# Reshaping a nanobody against the acetolactate synthase small subunit

The target was the acetolactate synthase small subunit from Spirochaeta lutea.

Target sequence: MHKERALKSQSKHLVSVYVQDGPGVSIRIALVFARRGYNIESFVGSETNKPGFSLVNIVASGDQEVLHQIINQLNRLVNVLEAREIDPKQTLQRELVLFKVNVDAEQRPEAVMIAQAAGCEIIEVLPEYISLQCVGTSEKIDGVVRIFSDFGIRELMRTGKVFLSR

Starting nanobody, numbered sequentially rather than by an antibody scheme: EVQLVESGGGLVQAGESLRLSCAASGSTLIFYFAGWYRQPPGKQREGVAAILSDGNAYYAESVKGRFAISKANAKNTVYLQMNSLRPEDTAVYYCKVIDRDGAYWGQGTQVTVSS

Here is the predicted structure of the unmutated complex.
Amino acid sequence: MHKERALKSQSKHLVSVYVQDGPGVSIRIALVFARRGYNIESFVGSETNKPGFSLVNIVASGDQEVLHQIINQLNRLVNVLEAREIDPKQTLQRELVLFKVNVDAEQRPEAVMIAQAAGCEIIEVLPEYISLQCVGTSEKIDGVVRIFSDFGIRELMRTGKVFLSR
Amino acid sequence: EVQLVESGGGLVQAGESLRLSCAASGSTLIFYFAGWYRQPPGKQREGVAAILSDGNAYYAESVKGRFAISKANAKNTVYLQMNSLRPEDTAVYYCKVIDRDGAYWGQGTQVTVSS
């Protein structure tokens, strides 16, 4: 099992699913992945510029051969107009994080310096913490969260990847 | 474990320049963050300059236009060029580096600026 999983390479896959809105569409999409043993890392859906139609951005990890079966099954769903894998190198991709960082008056100047260097927006400043927004690639967000971990992160919420094909 | 070796401190006269170096030894690292901090006599440590993995840099207002932070990834080294030094820049200067595995501090180097 170790050898077989290593050879198959558990890798991240970006999947775009264009759907006509309707009850239960999101659950049906998620089940296609779950029944095939794929782990969904993020699932982001939003109405498009065309009312009644949504784009679902999924980041999932698993075997490349199984992914083809997943894409085929997604395309057979009644509300799905198109499902396809997106090449990460051909993607406009962004993610947003909101987080609160523990800082007292002594630490605050350092935290502000780091936030400004990272291009974070400082949303609020309170005696015991500051609230920050950062927008960027997932890799940038990972780095920013790691940097602020030394201060202690009180709360954190990430959106997951939003992506469009180039 | 990563070790940070600072160098370049010393005694200089006001208006002169110094270049501080912070070399990381041990395993090769991908820095998320590298920064210079200073502790003036009798005061708390304060941030001076920072550089992120993408090359974006930030400076404390008191040093903007005089100090420049840079990195040499091939040498695992972070630099602080300090120009137009003033007596109020006198402090112990510390290097901090953050990577995936942790945060590391150097032991500090003394910078003394005489009037």

Every structure and change in binding described here was predicted by a computational model, and none was measured.

## 1. Arginine in place of Ile98

The starting nanobody served as the template, the best design so far on which each swap was made. This variant put arginine in place of Ile98 in its CDR3 loop. The model could not place the template reliably on the target, so the isoleucine's contacts were unknown.

The swap was predicted to impair binding and was dropped. The variant's placement was also uncertain, leaving no contacts to explain why a long, positively charged side chain did worse.

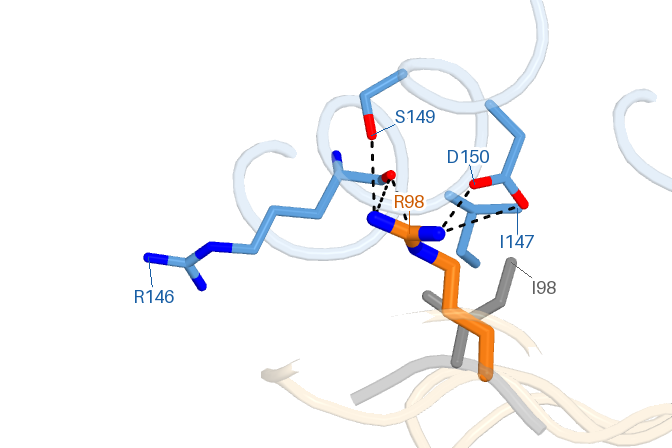
Arginine in place of Ile98, with the old side chain in gray, the new one in orange, and target residues Arg146, Ile147, Ser149 and Asp150 in blue. The close-ups each come from a single predicted structure, whose polar contacts are dashed; the text follows the consensus of the predictions, so the two can differ.

## 2. Isoleucine in place of Gly102

Isoleucine in place of Gly102 added a branched, hydrophobic side chain at a CDR3 position with no established partners.

Predicted binding was reduced, and the glycine stayed. No dependable complex emerged. Isoleucine branches close to the backbone and may have restricted the loop's shape.

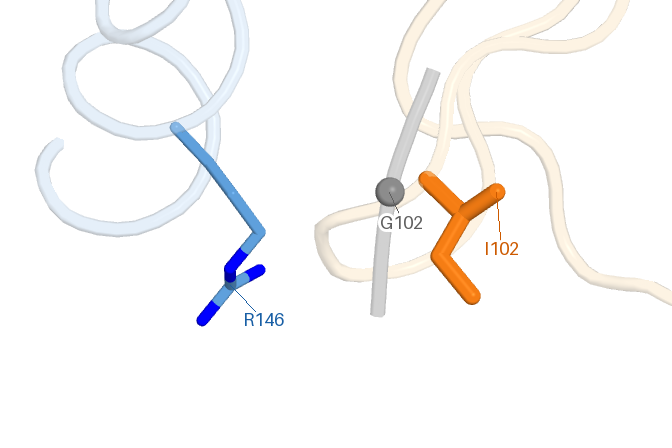
Isoleucine in place of Gly102, shown with the target's Arg146.

## 3. Glutamine in place of Tyr32

In CDR1, glutamine in place of Tyr32 exchanged an aromatic ring, whose contacts were unknown, for a flexible polar amide.

The variant came out behind in the prediction and was set aside. Its position on the target remained unresolved, though losing the ring's broad packing surface was a possible cost.

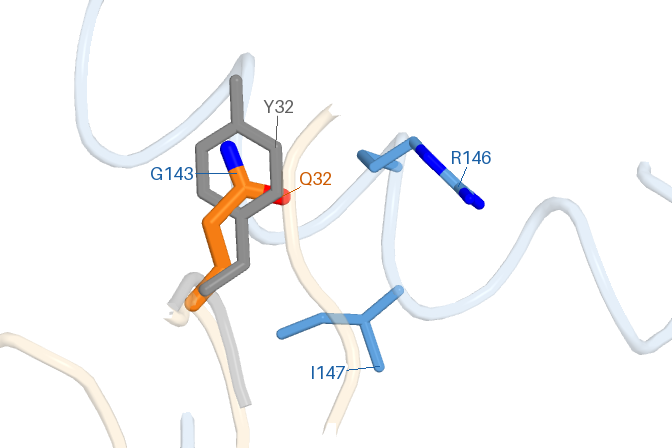
Glutamine in place of Tyr32, with target residues Gly143, Arg146 and Ile147.

## 4. Glutamate in place of Tyr32

Glutamate in place of Tyr32 removed the same ring, still without known partners, and introduced a negative charge.

The calculation disfavored this swap, so tyrosine remained. There was again no trustworthy interface to inspect. With both a neutral and a charged replacement falling behind, the missing ring seemed a likelier cause than charge.

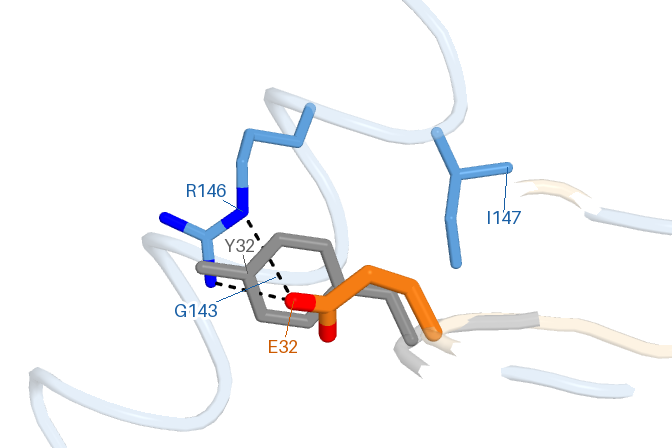
Glutamate in place of Tyr32, with the target's Gly143, Arg146 and Ile147.

## 5. Serine in place of Arg100

Serine in place of Arg100 shortened a CDR3 side chain and removed its positive charge. What the arginine touched could not be determined.

Predicted binding was essentially unchanged, and the template was kept. The nanobody still had no settled position, and nothing suggested that the arginine mattered much.

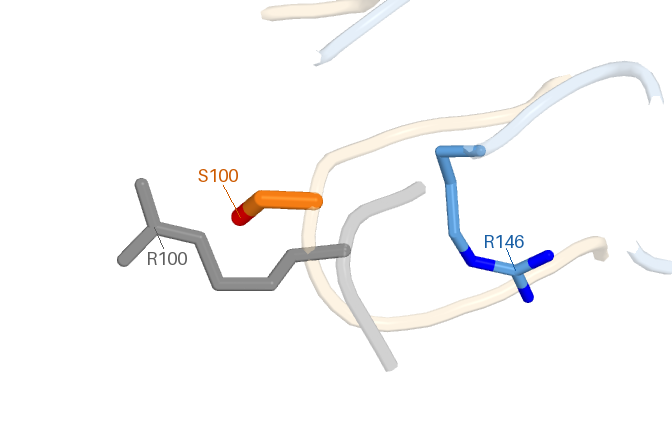
Serine in place of Arg100, shown with target residue Arg146.

## 6. Leucine in place of Asn56

In CDR2, leucine in place of Asn56 traded a polar side chain with undetermined contacts for a hydrophobic one of similar size.

This was predicted to diminish binding and was not carried forward. The modelled complex was too uncertain to supply a reason, although asparagine can adopt turn conformations that suit leucine less well.

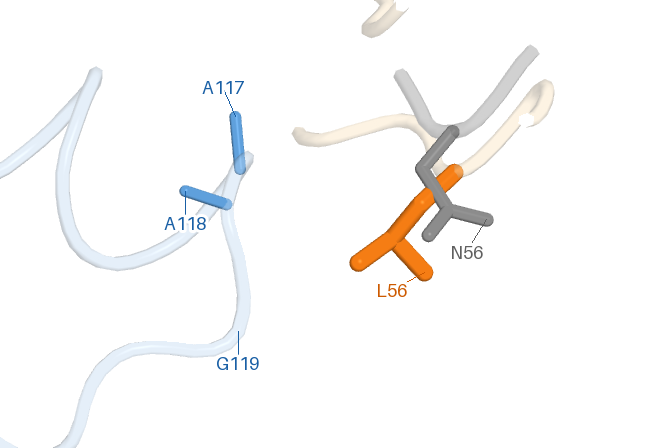
Leucine in place of Asn56, with target residues Ala117, Ala118 and Gly119.

## 7. Leucine in place of Ile98

Leucine in place of Ile98 kept the size and greasiness of this CDR3 side chain while moving its branch point. The isoleucine's partners were still unknown.

The variant came out behind the template in the prediction and was discarded. It gave no reliable view of the interface, but sensitivity to so modest a swap suggested that shape mattered here.

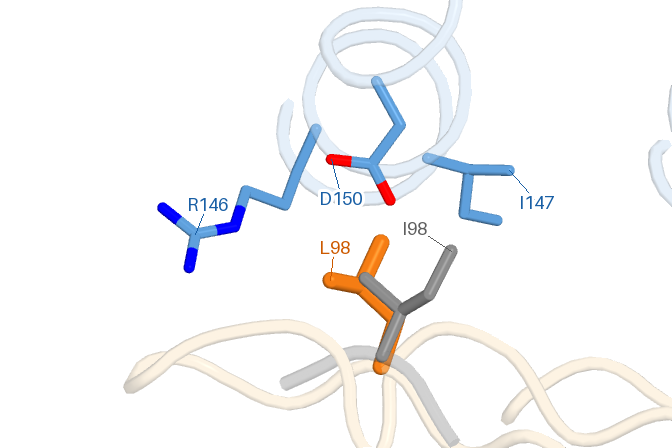
Leucine in place of Ile98, with the target's Arg146, Ile147 and Asp150.

## 8. Threonine in place of Ala103

Threonine in place of Ala103 added a hydroxyl and a methyl group near the end of CDR3, where the alanine had no assignable contacts.

The swap was predicted to boost binding greatly, and this variant became the template. The nanobody now took up a well-defined position, with its Thr103 hydrogen bonding to the target's Arg146 and Asp150 and resting against that aspartate. A hydroxyl can both donate and accept hydrogen bonds, which probably suited these oppositely charged neighbors on the target helix in a way alanine could not.

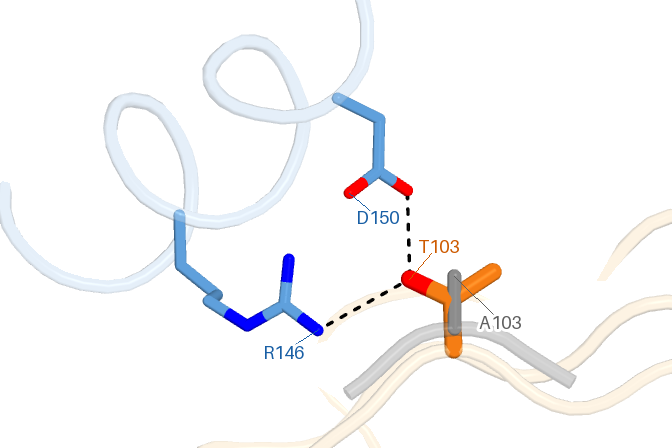
Threonine in place of Ala103, with target residues Arg146 and Asp150.

## 9. Glycine in place of Asn56

Glycine in place of Asn56 removed the side chain from a CDR2 residue that only grazed the target's Ala117.

Predicted binding improved, and Gly56 joined Thr103 in the template. The glycine's own contact with Ala117 was just as faint, but the nanobody's nearby Asp54 gained a salt bridge to the target's Lys140. The benefit was probably indirect, with glycine's backbone freedom letting the loop bring those charges together.

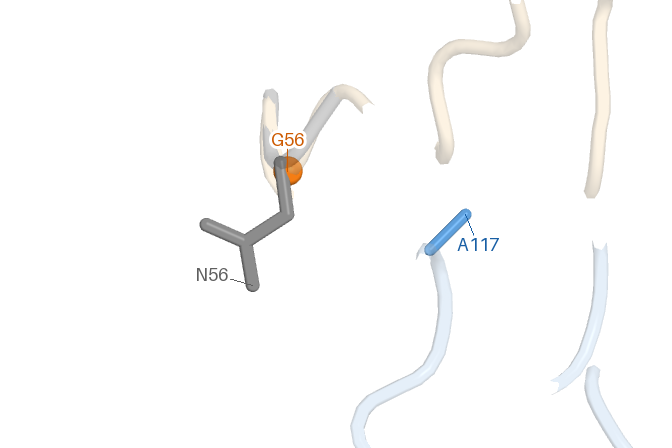
Glycine in place of Asn56, shown with the target's Ala117.

## 10. Threonine in place of Gly56

Threonine in place of Gly56 put a branched side chain at the same CDR2 position, where glycine lightly brushed the target's Ala117.

The calculation strongly disfavored the variant, and glycine was retained. Threonine hardly touched Ala117 either. Although the nanobody's Thr103 gained packing against the target's Asp150, its Asp54 lost the salt bridge to Lys140 and its Ala50 no longer lay against the target's Met113.

A demanding turn would fit every swap tried here. Glycine readily adopts unusual backbone angles and asparagine tolerates them, whereas leucine and especially threonine tend to resist them.

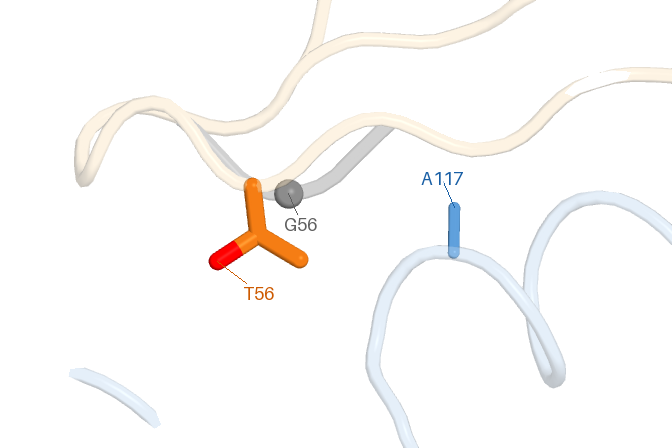
Threonine in place of Gly56, shown with target residue Ala117.

## 11. Phenylalanine in place of Tyr58

Phenylalanine in place of Tyr58 took the hydroxyl off a CDR2 ring that leaned on the target's Gln116 and Ala117.

The two designs came out about level in the prediction, so the template stood. Phenylalanine kept those contacts and also reached the target's Met113. Apparently neither the hydroxyl nor the added packing made much net difference.

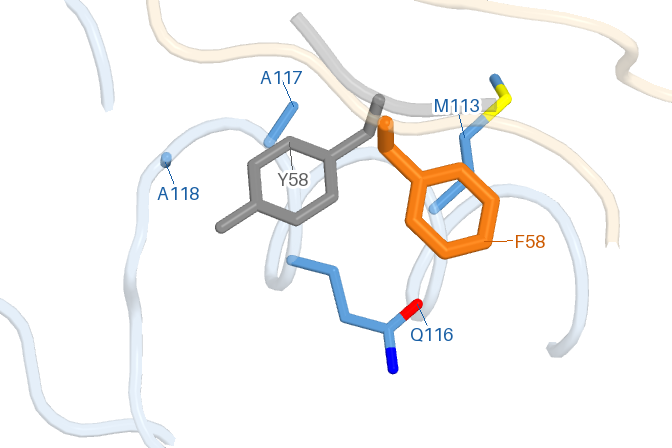
Phenylalanine in place of Tyr58, with the target's Met113, Gln116, Ala117 and Ala118.

## 12. Glutamate in place of Asp101

Glutamate in place of Asp101 lengthened an acidic CDR3 residue that made only glancing contact with the target's Arg146.

Predicted binding held steady, and the swap was not adopted. Glutamate also merely skimmed the arginine, so the extra reach produced no salt bridge despite the complementary charges.

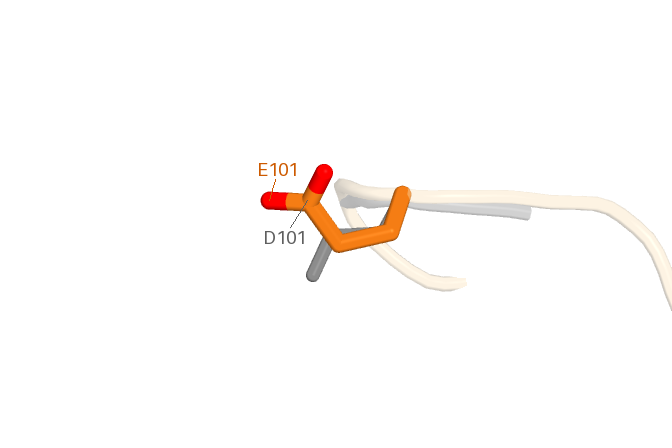
Glutamate in place of Asp101, with no target residue close enough to be drawn.

## 13. Tryptophan in place of Ile98

Tryptophan in place of Ile98 brought a large double ring into CDR3. In the current template, the isoleucine nestled against the target's Arg146 and Ile147.

The swap was predicted to impair binding, and isoleucine stayed. Tryptophan packed against the target's Ile114 and Ile147 and hydrogen bonded to Asp150, while the nanobody's Phe33 gained contact with the target's Ala117. However, the packing against Arg146 disappeared, as did the salt bridge from the nanobody's Asp54 to Lys140.

The ring may have shifted how the nanobody sat. Since arginine and leucine had also fallen behind, isoleucine's compact shape seemed the best fit among those tried.

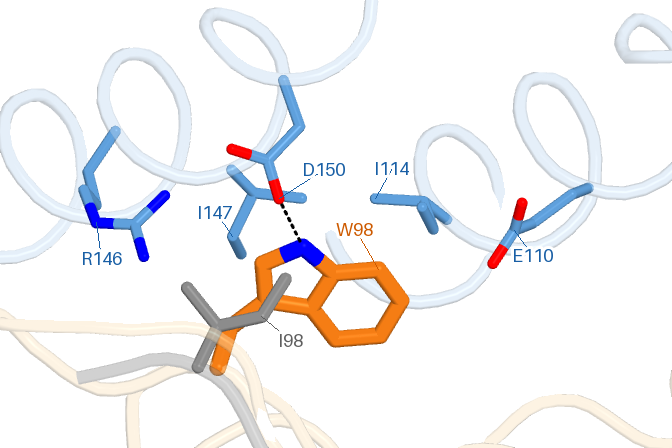
Tryptophan in place of Ile98, with target residues Glu110, Ile114, Arg146, Ile147 and Asp150.

## 14. Glycine in place of Tyr58

Glycine in place of Tyr58 removed the entire CDR2 side chain that lay against the target's Gln116 and Ala117.

This variant came out ahead in the prediction and became the template. Glycine made only slight contact with the target's Met113, Gln116 and Ala117, and the nanobody's framework residue Tyr37 lost its packing against Met113. In exchange, the nanobody's Tyr59 gained a backbone hydrogen bond to Gln116.

Tyrosine and phenylalanine had behaved alike, so their shared ring may have kept this stretch of backbone from approaching the target helix. Added flexibility could also have contributed.

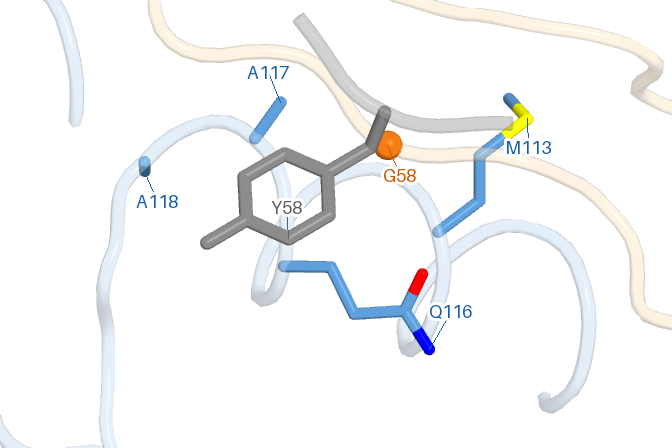
Glycine in place of Tyr58, with target residues Met113, Gln116, Ala117 and Ala118.

## 15. Serine in place of Phe33

Serine in place of Phe33 put a small polar group in CDR1, where the ring had rested on the target's Ile114 and Ile147.

The calculation showed no clear preference, and phenylalanine was kept. Serine still contacted Ile147 but no longer packed against Ile114. The ring apparently contributed less than its hydrophobic surroundings suggested.

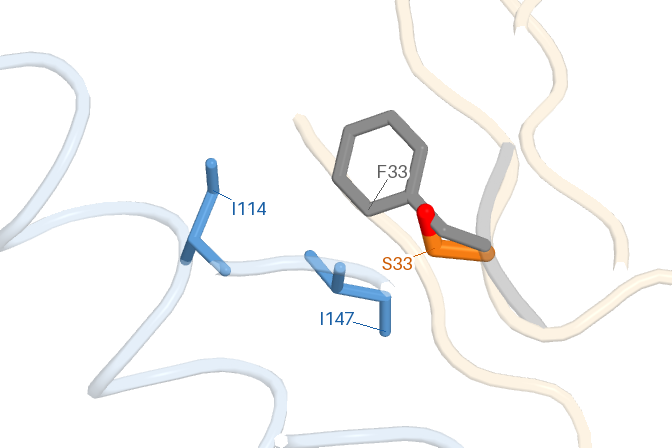
Serine in place of Phe33, with the target's Ile114 and Ile147.

## 16. Glutamate in place of Gly102

Glutamate in place of Gly102 added a negative charge to a CDR3 residue that formed a backbone hydrogen bond with the target's Arg146.

Predicted binding was about the same, leaving the template as it was. The backbone bond survived, and no salt bridge appeared. Glutamate may have been easier for the loop to accommodate than isoleucine, although those swaps were made on different templates.

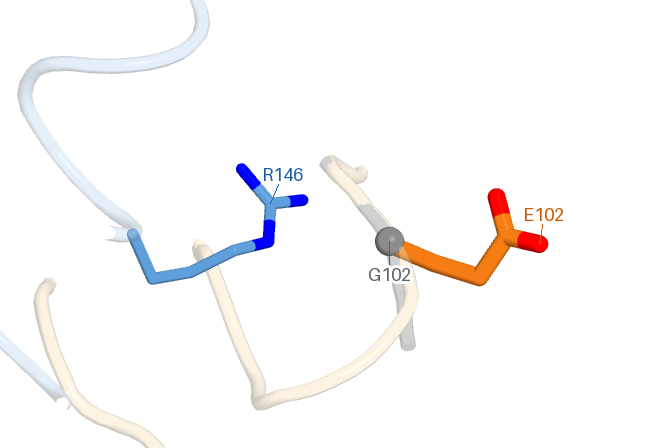
Glutamate in place of Gly102, shown with target residue Arg146.

## 17. Tryptophan in place of Phe33

Tryptophan in place of Phe33 enlarged the CDR1 ring that sat against the target's Ile114 and Ile147.

Predicted binding was reduced, and the variant was dropped. Tryptophan touched the same residues, so the contacts alone did not explain the loss. Given that serine had been tolerated, the position may have had an upper limit on size.

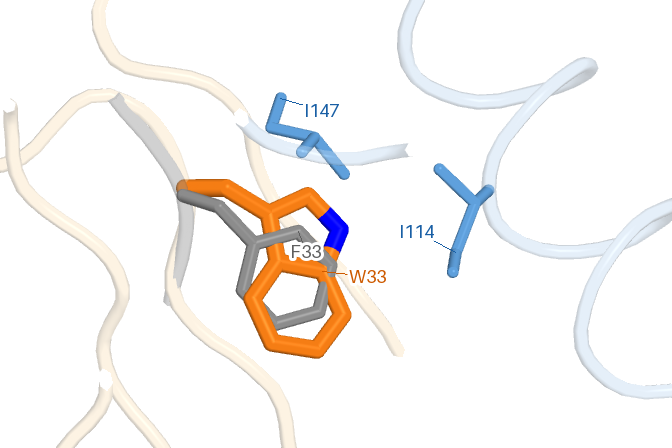
Tryptophan in place of Phe33, with target residues Ile114 and Ile147.

## 18. Asparagine in place of Asp99

Asparagine in place of Asp99 neutralized a CDR3 residue that made a backbone hydrogen bond to the target's Arg146.

The swap was neither favored nor disfavored by the calculation, and aspartate remained. Asparagine only brushed Arg146, and the nanobody's Gly102 lost its backbone bond to that arginine as well. The contacts did not reveal why these losses cost so little.

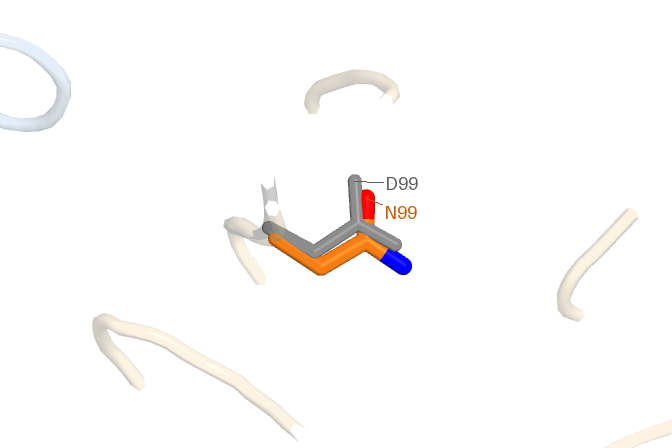
Asparagine in place of Asp99, with no target residue near enough to be shown.

## The best design and what the target wanted

The best design was variant 14, which carried threonine in place of Ala103 and glycine in place of both Asn56 and Tyr58. Its predicted binding was greatly improved over the start, and its interface was modelled with confidence.

Final sequence: EVQLVESGGGLVQAGESLRLSCAASGSTLIFYFAGWYRQPPGKQREGVAAILSDGGAGYAESVKGRFAISKANAKNTVYLQMNSLRPEDTAVYYCKVIDRDGTYWGQGTQVTVSS

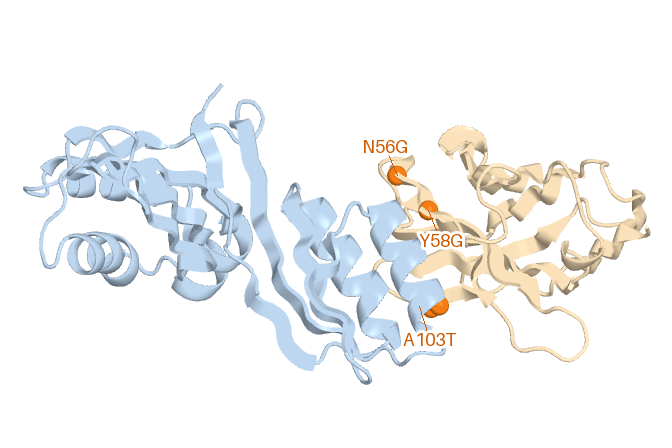
The whole final complex, with the target in pale blue, the nanobody in pale orange, and side chains that differ from the start as orange spheres.

Along the target helix bearing Arg146, Ile147 and Asp150, the predictions favored a small hydrogen-bonding side chain beside well-fitted hydrophobic ones. The nanobody's Thr103 bonded to the charged pair, while its Ile98 and Tyr32 packed against Arg146 and Ile147 and outperformed every replacement tried. Its Asp99 and Gly102 added backbone bonds to Arg146, although these appeared dispensable.

Along the target helix bearing Met113, Gln116 and Ala117, the predictions favored glycine at nanobody positions 56 and 58. These probably allowed the nanobody's Asp54 to pair with the target's Lys140 and its Tyr59 to bond to Gln116. The nanobody's Ala50 and Leu52 supplied hydrophobic packing, and its Tyr37 and Lys96 engaged the target's Glu110 through a hydrogen bond and a salt bridge, though no swap tested those residues.

The calculation argued against tryptophan at nanobody positions 33 and 98, glutamine or glutamate at 32, leucine or threonine at 56, and isoleucine at 102. New or longer acidic side chains near the target's Arg146 brought no predicted gain. Overall, the predictions favored a well-placed hydroxyl in CDR3, hydrophobic packing without extra bulk, and a CDR2 trimmed enough to settle against the target.